Client: The target is Surface composition regulator, from Enterobacteriaceae.
Target sequence: MKTQDLQALNNFDFLARSFARMYALGEPVDIGAVTGNMNAEQKAWFRARYEHYRKQAERARVLEVQ
Starting binder sequence: NRRLELILEQSEDLDAFLEEQEKSEDPEADRAMIAAFEILKPWFKKLLKRVKKAKKKAKDDSDEKKELKKIKKLIKKILKRIRKVIRKKRKRLQ

Backbone model:
């Protein structure tokens, strides 16, 4: 696995995490627009990471209210 | 105000990320980040317009207006950094 591939995945992971948190705070990013120039593999990876972080952020918000 | 504070914090995290991206010299990572930033640029331009509009409507001495001023300032900085990072990365890829 090449270092460049790892760096790109790390960068997209950061963006997915950031946008998921913004969604949970009520300021959604258009994920379709963000992924529009990604290939199918990158798109699937980004969406999976985004959904993972979105669910995590929603769980944290629910626990905070309790 | 808590929501605005969290938006400000998330924007500060992105600003720091952009600063690190300015230093990056990994061609494959640079190509992916250029594509992402070209999409984020119009999103932040739209957000800036919404923040400016909300700032005009806010009462002059309110905490809301104070936070919107901070957010406006940061979004302007982010837009400048996005343009700079894209330009530098494209130049290095030539």
């Amino acid at each position: 696995m090449k270092t460049q591939d790892l760096q790109a995945l790390n960068n997209f992971d950061f963006l997915a995490r950031s946008f998921a948190r913004m969604y949970a705070l009520g300021e959604p990013v258009d994920i379709g627009a963000v992924t529009g120039n990604m290939n199918a593999e990158q798109k699937a990876w980004f969406r999976a990471r985004y959904e993972h972080y979105r669910k995590q952020a929603e769980r944290a918000r629910v626990l905070e209210v309790q | 105000n808590r929501r605005l504070e969290l938006i400000l914090e998330q924007s500060e995290d992105l600003d720091a990320f952009l600063e690190e991206q300015e230093k990056s010299e990994d061609p494959e990572a640079d190509r992916a980040m250029i594509a992402a930033f070209e999409i984020l640029k119009p999103w932040f331009k739209k957000l800036l317009k919404r923040v400016k509009k909300a700032k005009k409507k806010a009462k002059d001495d309110s905490d809301e207006k104070k936070e919107l001023k901070k957010i406006k300032k940061l979004i302007k900085k982010i837009l400048k950094r996005i343009r700079k990072v894209i330009r530098k990365k494209r130049k290095r890829l030539q």
Every structure and every verdict on binding here comes from a prediction model; nothing is measured in an assay.
Trial 1 takes the parent, meaning the best design so far, and makes one mutation: R to K at position 31, in the second helix. What happens?

Consultant: The mutant is about as likely to bind as the parent, by the model, so the parent stays. The model doesn't settle on a trustworthy placement for either binder, so there are no contacts to explain the result. The swap keeps a long, positively charged side chain, which may be why little changes.

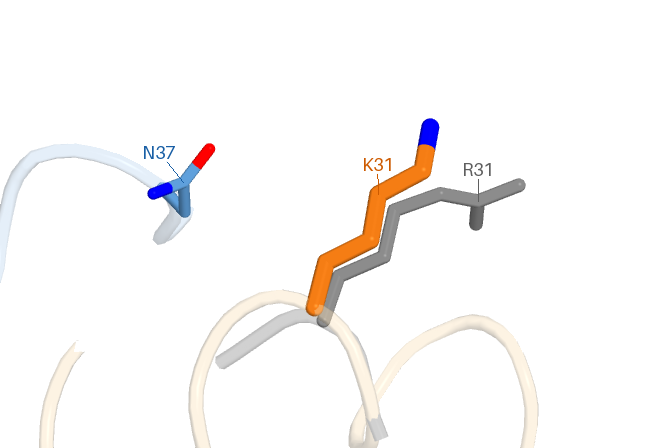
R to K at position 31, with the old side chain in gray, the new one in orange and the target's N37 in blue. Here and below, any dashes link polar atoms that lie close in one sampled model; the description keeps to bonds found in a majority of the models.

Client: Trial 2 is D to P at position 13, in the middle of the first helix. The side chain loses its negative charge. How does that fare?

Consultant: It is less likely to bind, by the model, and the parent is kept. The parent's placement is still uncertain, so the reason has to come from general chemistry: proline tends to disrupt a helix, and that probably costs more here than the missing charge.

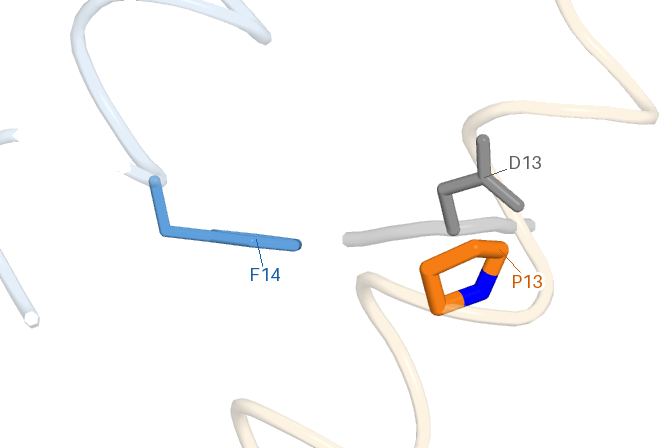
D to P at position 13, near the target's F14.

Client: Trial 3 makes two mutations: F to A at position 17, near the end of the first helix, and E to D at position 28, in the loop between the helices.

Consultant: Together they make binding less likely, in the model's view, and neither is carried forward. Alanine gives up a large aromatic surface, while aspartate only shortens an acidic side chain. The first looks like the bigger loss, but this trial can't separate them, and no dependable contacts exist to help.

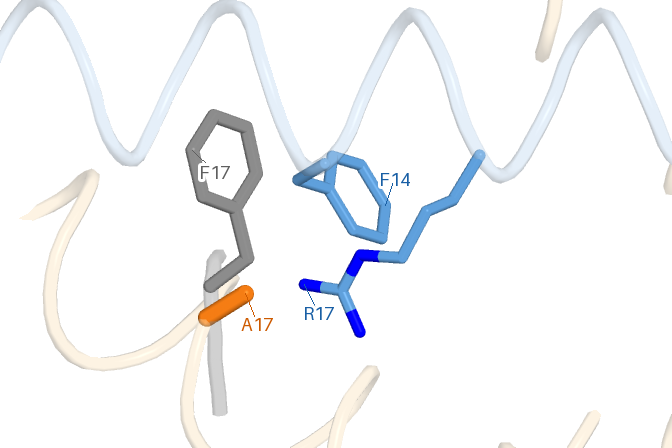
F to A at position 17, with the target's F14 and R17.

Client: Trial 4 is also a pair: L to H at position 6, early in the first helix, and A to K at position 32, in the second. Does the model favor it?

Consultant: No, the pair is less likely to bind, by the model, and the parent stands. Both mutations put a more polar side chain where a hydrophobic one was, which would hurt if either position faces a greasy surface. With no reliable placement, that remains a guess, and the blame can't be divided.

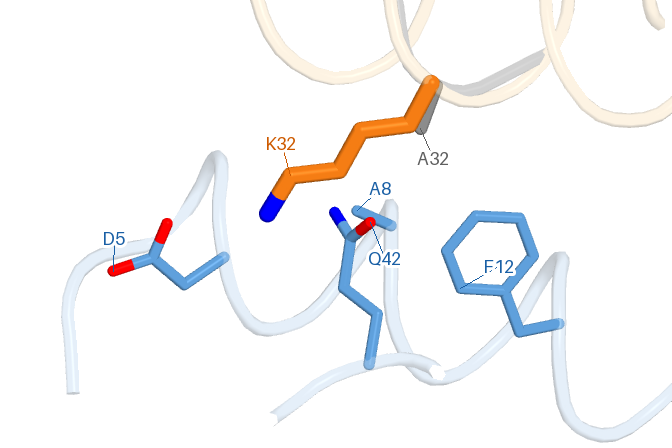
A to K at position 32, with the target's D5, A8, F12 and Q42.

Client: Trial 5 tests E to D at position 28 alone. What does the loop residue do by itself?

Consultant: Very little: the mutant is as likely to bind as the parent, by the model, and the parent is unchanged. The negative charge stays and only the length differs. This also sheds light on the earlier pair, since the loss there now points toward A17 rather than D28.

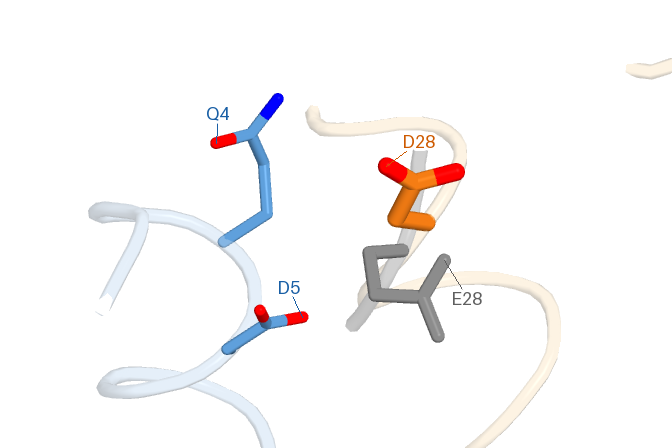
E to D at position 28, with the target's Q4 and D5.

Client: Trial 6 is Q to I at position 21, at the end of the first helix, trading a polar side chain for a hydrophobic one.

Consultant: The model rates this less likely to bind, so Q21 remains. Isoleucine's side chain can't hydrogen bond, and that may be the cost. The parent still lacks a placement good enough to show a lost partner.

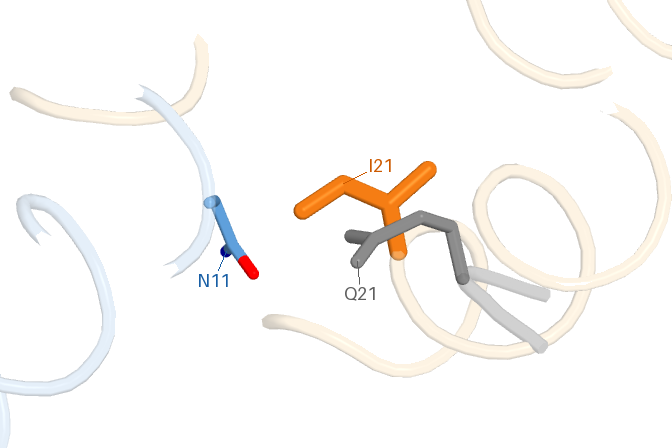
Q to I at position 21, near the target's N11.

Client: Trial 7 returns to position 6, this time with L to K and nothing else. How does a positive charge do there?

Consultant: It makes no real difference to the predicted chance of binding, and the parent stays. Lysine's long carbon chain may offset some of the lost hydrophobic surface. Since this polar swap at position 6 is tolerated, K32 becomes the likelier culprit in the earlier pair, though H6 is never tested alone.

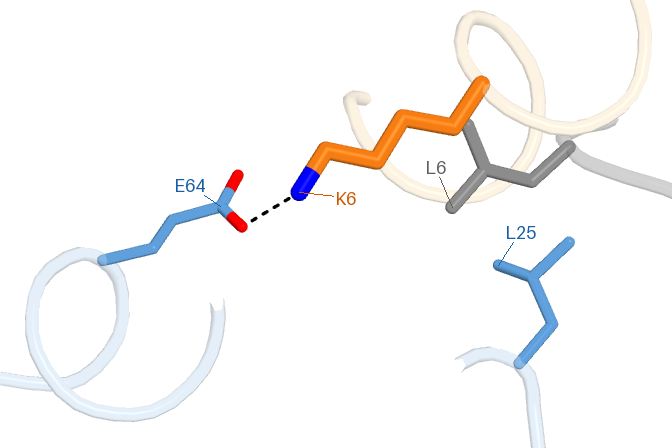
L to K at position 6, with the target's L25 and E64.

Client: Trial 8 is L to W at position 40, in the second helix, which adds a lot of aromatic bulk.

Consultant: Binding is neither more nor less likely, by the model, so L40 stays. Both side chains are largely hydrophobic, which fits a flat result, but no trusted contacts show whether the extra size is used.

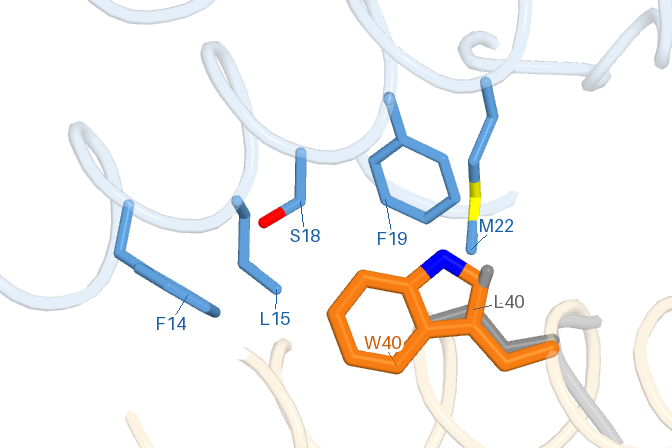
L to W at position 40, with the target's F14, L15, S18, F19 and M22.

Client: Trial 9 combines F to N at position 17 with L to R at position 40. Where does that leave the binder?

Consultant: Less likely to bind than the parent, according to the model, so neither mutation is kept. Each one replaces a hydrophobic side chain with a polar or charged one, which probably weakens a greasy contact surface. Position 17 has now lost its ring in two unfavorable pairs, but R40 may share the blame here.

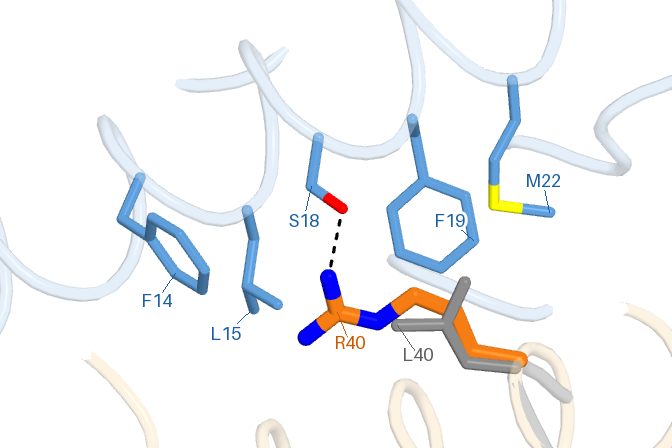
L to R at position 40, with the target's F14, L15, S18, F19 and M22.

Client: Trial 10 pairs L to M at position 6 with D to I at position 13. The first keeps a hydrophobic residue; the second removes a charge.

Consultant: The pair leaves predicted binding about where it was, and the parent carries on. I13 lacks the negative charge just as P13 does, yet shows no such loss. That suggests proline's effect on the helix was the problem, unless M6 is hiding a cost.

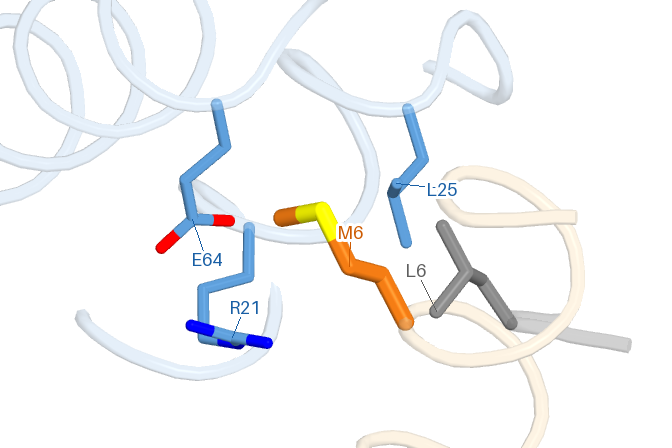
L to M at position 6, with the target's R21, L25 and E64.

Client: Trial 11 is R to S at position 50, well along the second helix, where a long positive side chain becomes a short neutral one.

Consultant: The model sees no meaningful change in the likelihood of binding, so R50 stays. The binder has many other positive charges, which may make one less hard to notice. The contacts can't settle it.

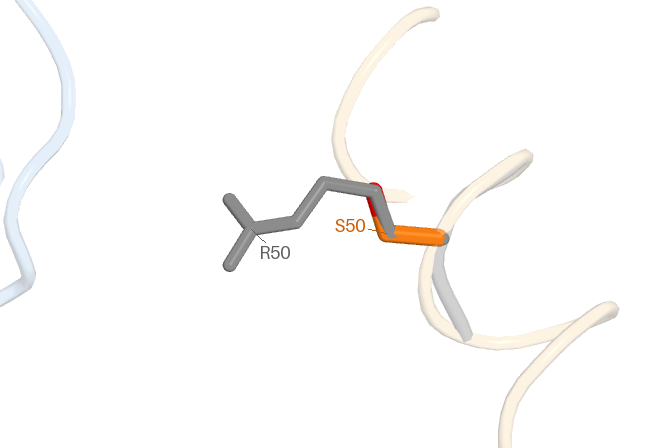
R to S at position 50, with no target residue close enough to be drawn.

Client: Trial 12 changes two positions in the first helix: Q to F at position 10 and F to L at position 17.

Consultant: They come out level with the parent in predicted binding, and neither is adopted. L17 remains hydrophobic, unlike the A17 and N17 of the unfavorable pairs, so bulk and greasiness may matter more there than the ring itself. F10 could also be masking a small loss.

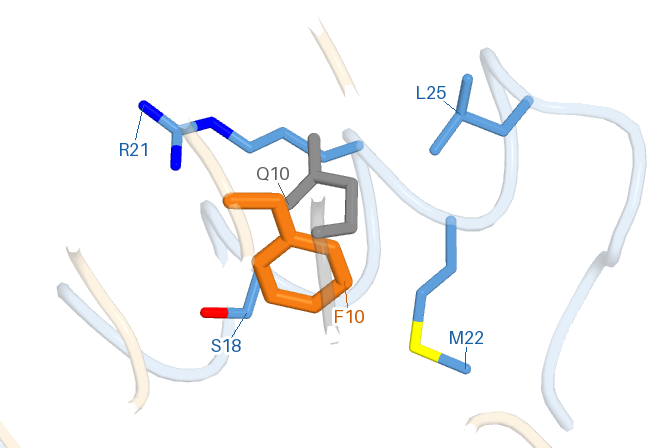
Q to F at position 10, with the target's S18, R21, M22 and L25.

Client: Trial 13 is L to E at position 14, in the first helix. A hydrophobic side chain becomes a negative one.

Consultant: The mutant is just as likely to bind, by the model, and L14 is retained. The contacts don't explain why such a large change in polarity goes unnoticed. With the parent so poorly placed, this is weak evidence that the position is unimportant.

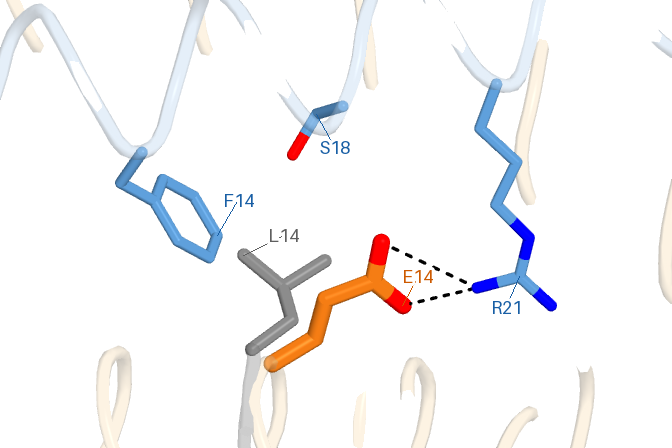
L to E at position 14, with the target's F14, S18 and R21.

Client: Trial 14 is A to G at position 36, in the second helix. It removes only a methyl group, though glycine also makes helices more flexible.

Consultant: This mutant is far more likely to bind, by the model, and becomes the new parent, so G36 is carried forward. The model now places the binder credibly, with G36 lightly touching the target's L15, F19 and V34. The smaller residue may let the helix sit closer to that hydrophobic patch, though such slight contacts don't account for the size of the gain.

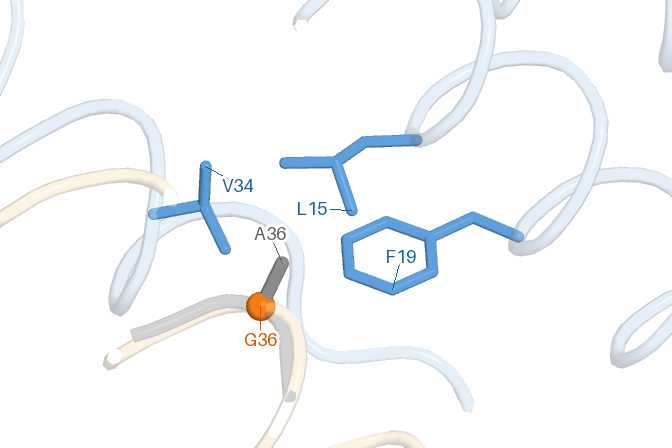
A to G at position 36, with the target's L15, F19 and V34.

Client: Trial 15 starts from that G36 parent and makes two mutations: E to D at position 9, in the first helix, and W to F at position 43, in the second.

Consultant: The result is far less likely to bind, by the model, so both are dropped. In the parent, W43 lies against the target's R21, M22, L25 and E27; F43 keeps only M22 and E27. D9 actually gains a salt bridge with R21, where E9 had only a slight contact. The smaller aromatic at 43 is therefore the more plausible cause, but the two aren't tested apart.

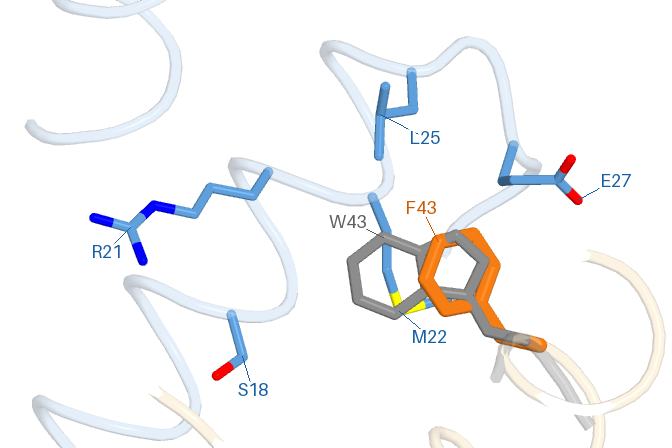
W to F at position 43, with the target's S18, R21, M22, L25 and E27.

Client: Trial 16 keeps the same parent and changes the start of the first helix: R to F at position 3 and L to R at position 6.

Consultant: Again the model makes binding far less likely, and the parent is unchanged. Before, R3's side chain hydrogen bonds to the backbone of the target's L25, and both R3 and L6 rest against that leucine. Afterwards the model no longer gives a dependable placement. F3 can't make that side-chain hydrogen bond and R6 brings charge to a hydrophobic neighbor, so either could contribute.

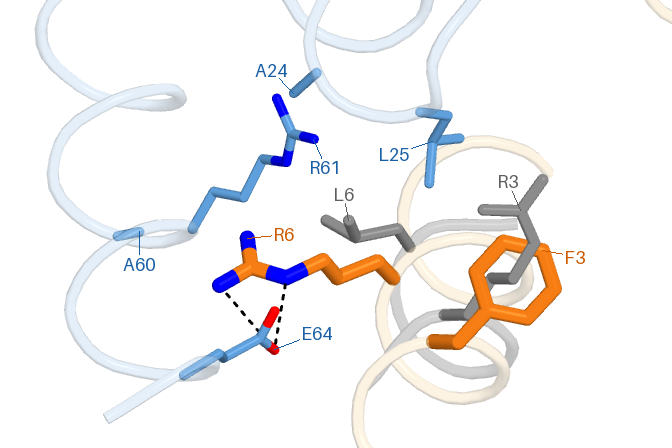
R to F at position 3 and L to R at position 6, with the target's A24, L25, A60, R61 and E64.

Client: Trial 17 is E to S at position 28, in the loop, still on the G36 parent. This time the negative charge goes entirely.

Consultant: It is more likely to bind, by the model, and S28 joins G36 in the new parent. E28 sits near the target's D5, another negative charge, and removing that repulsion probably helps. S28 itself makes only faint contact with the target's Q4 and A8. Nearby, the binder's D26 now meets Q4, while M33 loses its contact with F12.

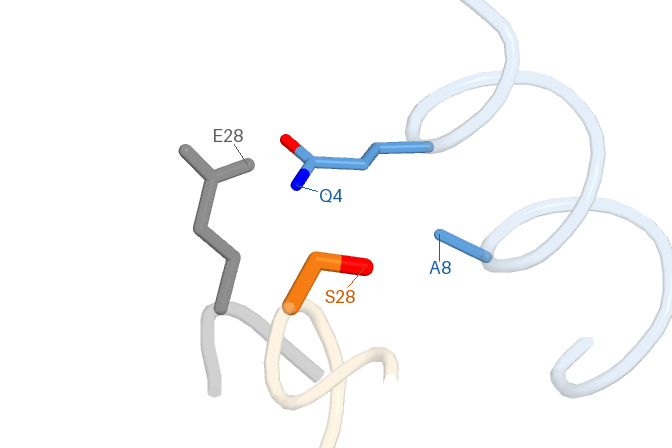
E to S at position 28, with the target's Q4 and A8.

Client: Trial 18 adds two mutations to that parent: Q to L at position 10, in the first helix, and L to I at position 40, in the second.

Consultant: The pair is more likely to bind, by the model, and both are carried forward. Q10 hydrogen bonds to the target's S18 and R21; L10 gives that up but still lies against both. I40 keeps F19 and M22 while losing S18. Elsewhere, I7 reaches L25, and W43 gains V29 and a hydrogen bond to the backbone of E27, while E9 loses its salt bridge with R21. Better hydrophobic contact may outweigh the lost polar ones, but the gain belongs to the pair.

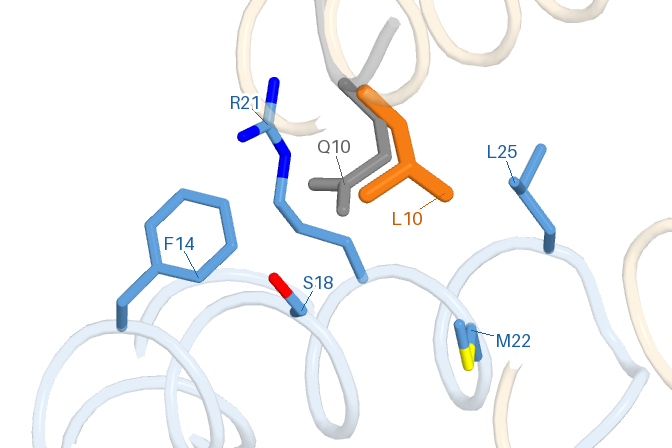
Q to L at position 10, with the target's F14, S18, R21, M22 and L25.

Client: Which design finishes best, then?

Consultant: The last one, with L10, S28, G36 and I40. By the model it is far more likely to bind than the starting design.
Final binder sequence: NRRLELILELSEDLDAFLEEQEKSEDPSADRAMIAGFEIIKPWFKKLLKRVKKAKKKAKDDSDEKKELKKIKKLIKKILKRIRKVIRKKRKRLQ

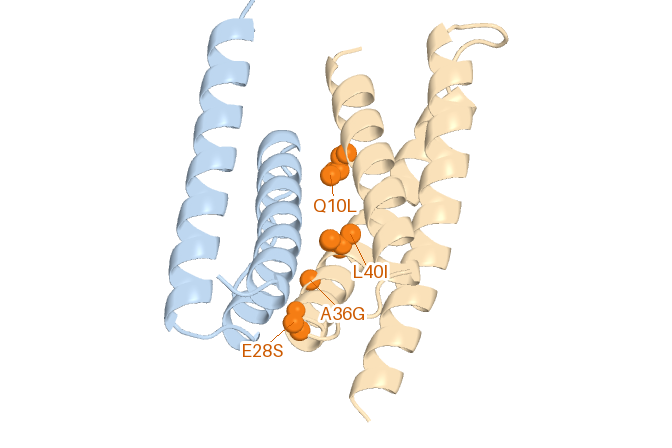
The whole final complex, with the target in pale blue, the binder in pale orange and the side chains that differ from the start as orange spheres.

Client: What does this target want from a binder?

Consultant: The predictions favor two helices that cover a hydrophobic surface on the target, built from F12, F14, L15, F19, M22 and L25. In the binder's first helix, L6, I7, L10, L14 and F17 supply greasy side chains; in the second, A32, M33, I39, I40, W43 and F44 do. Keep position 17 large and hydrophobic, since both pairs that shrink it or make it polar do worse. Keep W43 too, though the evidence against F43 comes from a pair.

Around that core, polar partners suit the edges: R2 with the target's E64, R3 with the backbone of L25, D13 with R17 and R21, Q21 with N11, and R50 with E27. Their value is less certain. Losing the charge at 50, or at 13 alongside M6, changes nothing in the poorly placed starting design.

Small residues fit at two places: glycine at 36, and serine at 28, where a negative charge would sit near the target's D5. What to avoid, on these predictions, is proline at 13, isoleucine at 21 and, less certainly, lysine at 32. Changing R3 and L6 together is also costly. The flat results for K6 and E14 come from the starting design, so they are thin support for putting charge against the hydrophobic surface.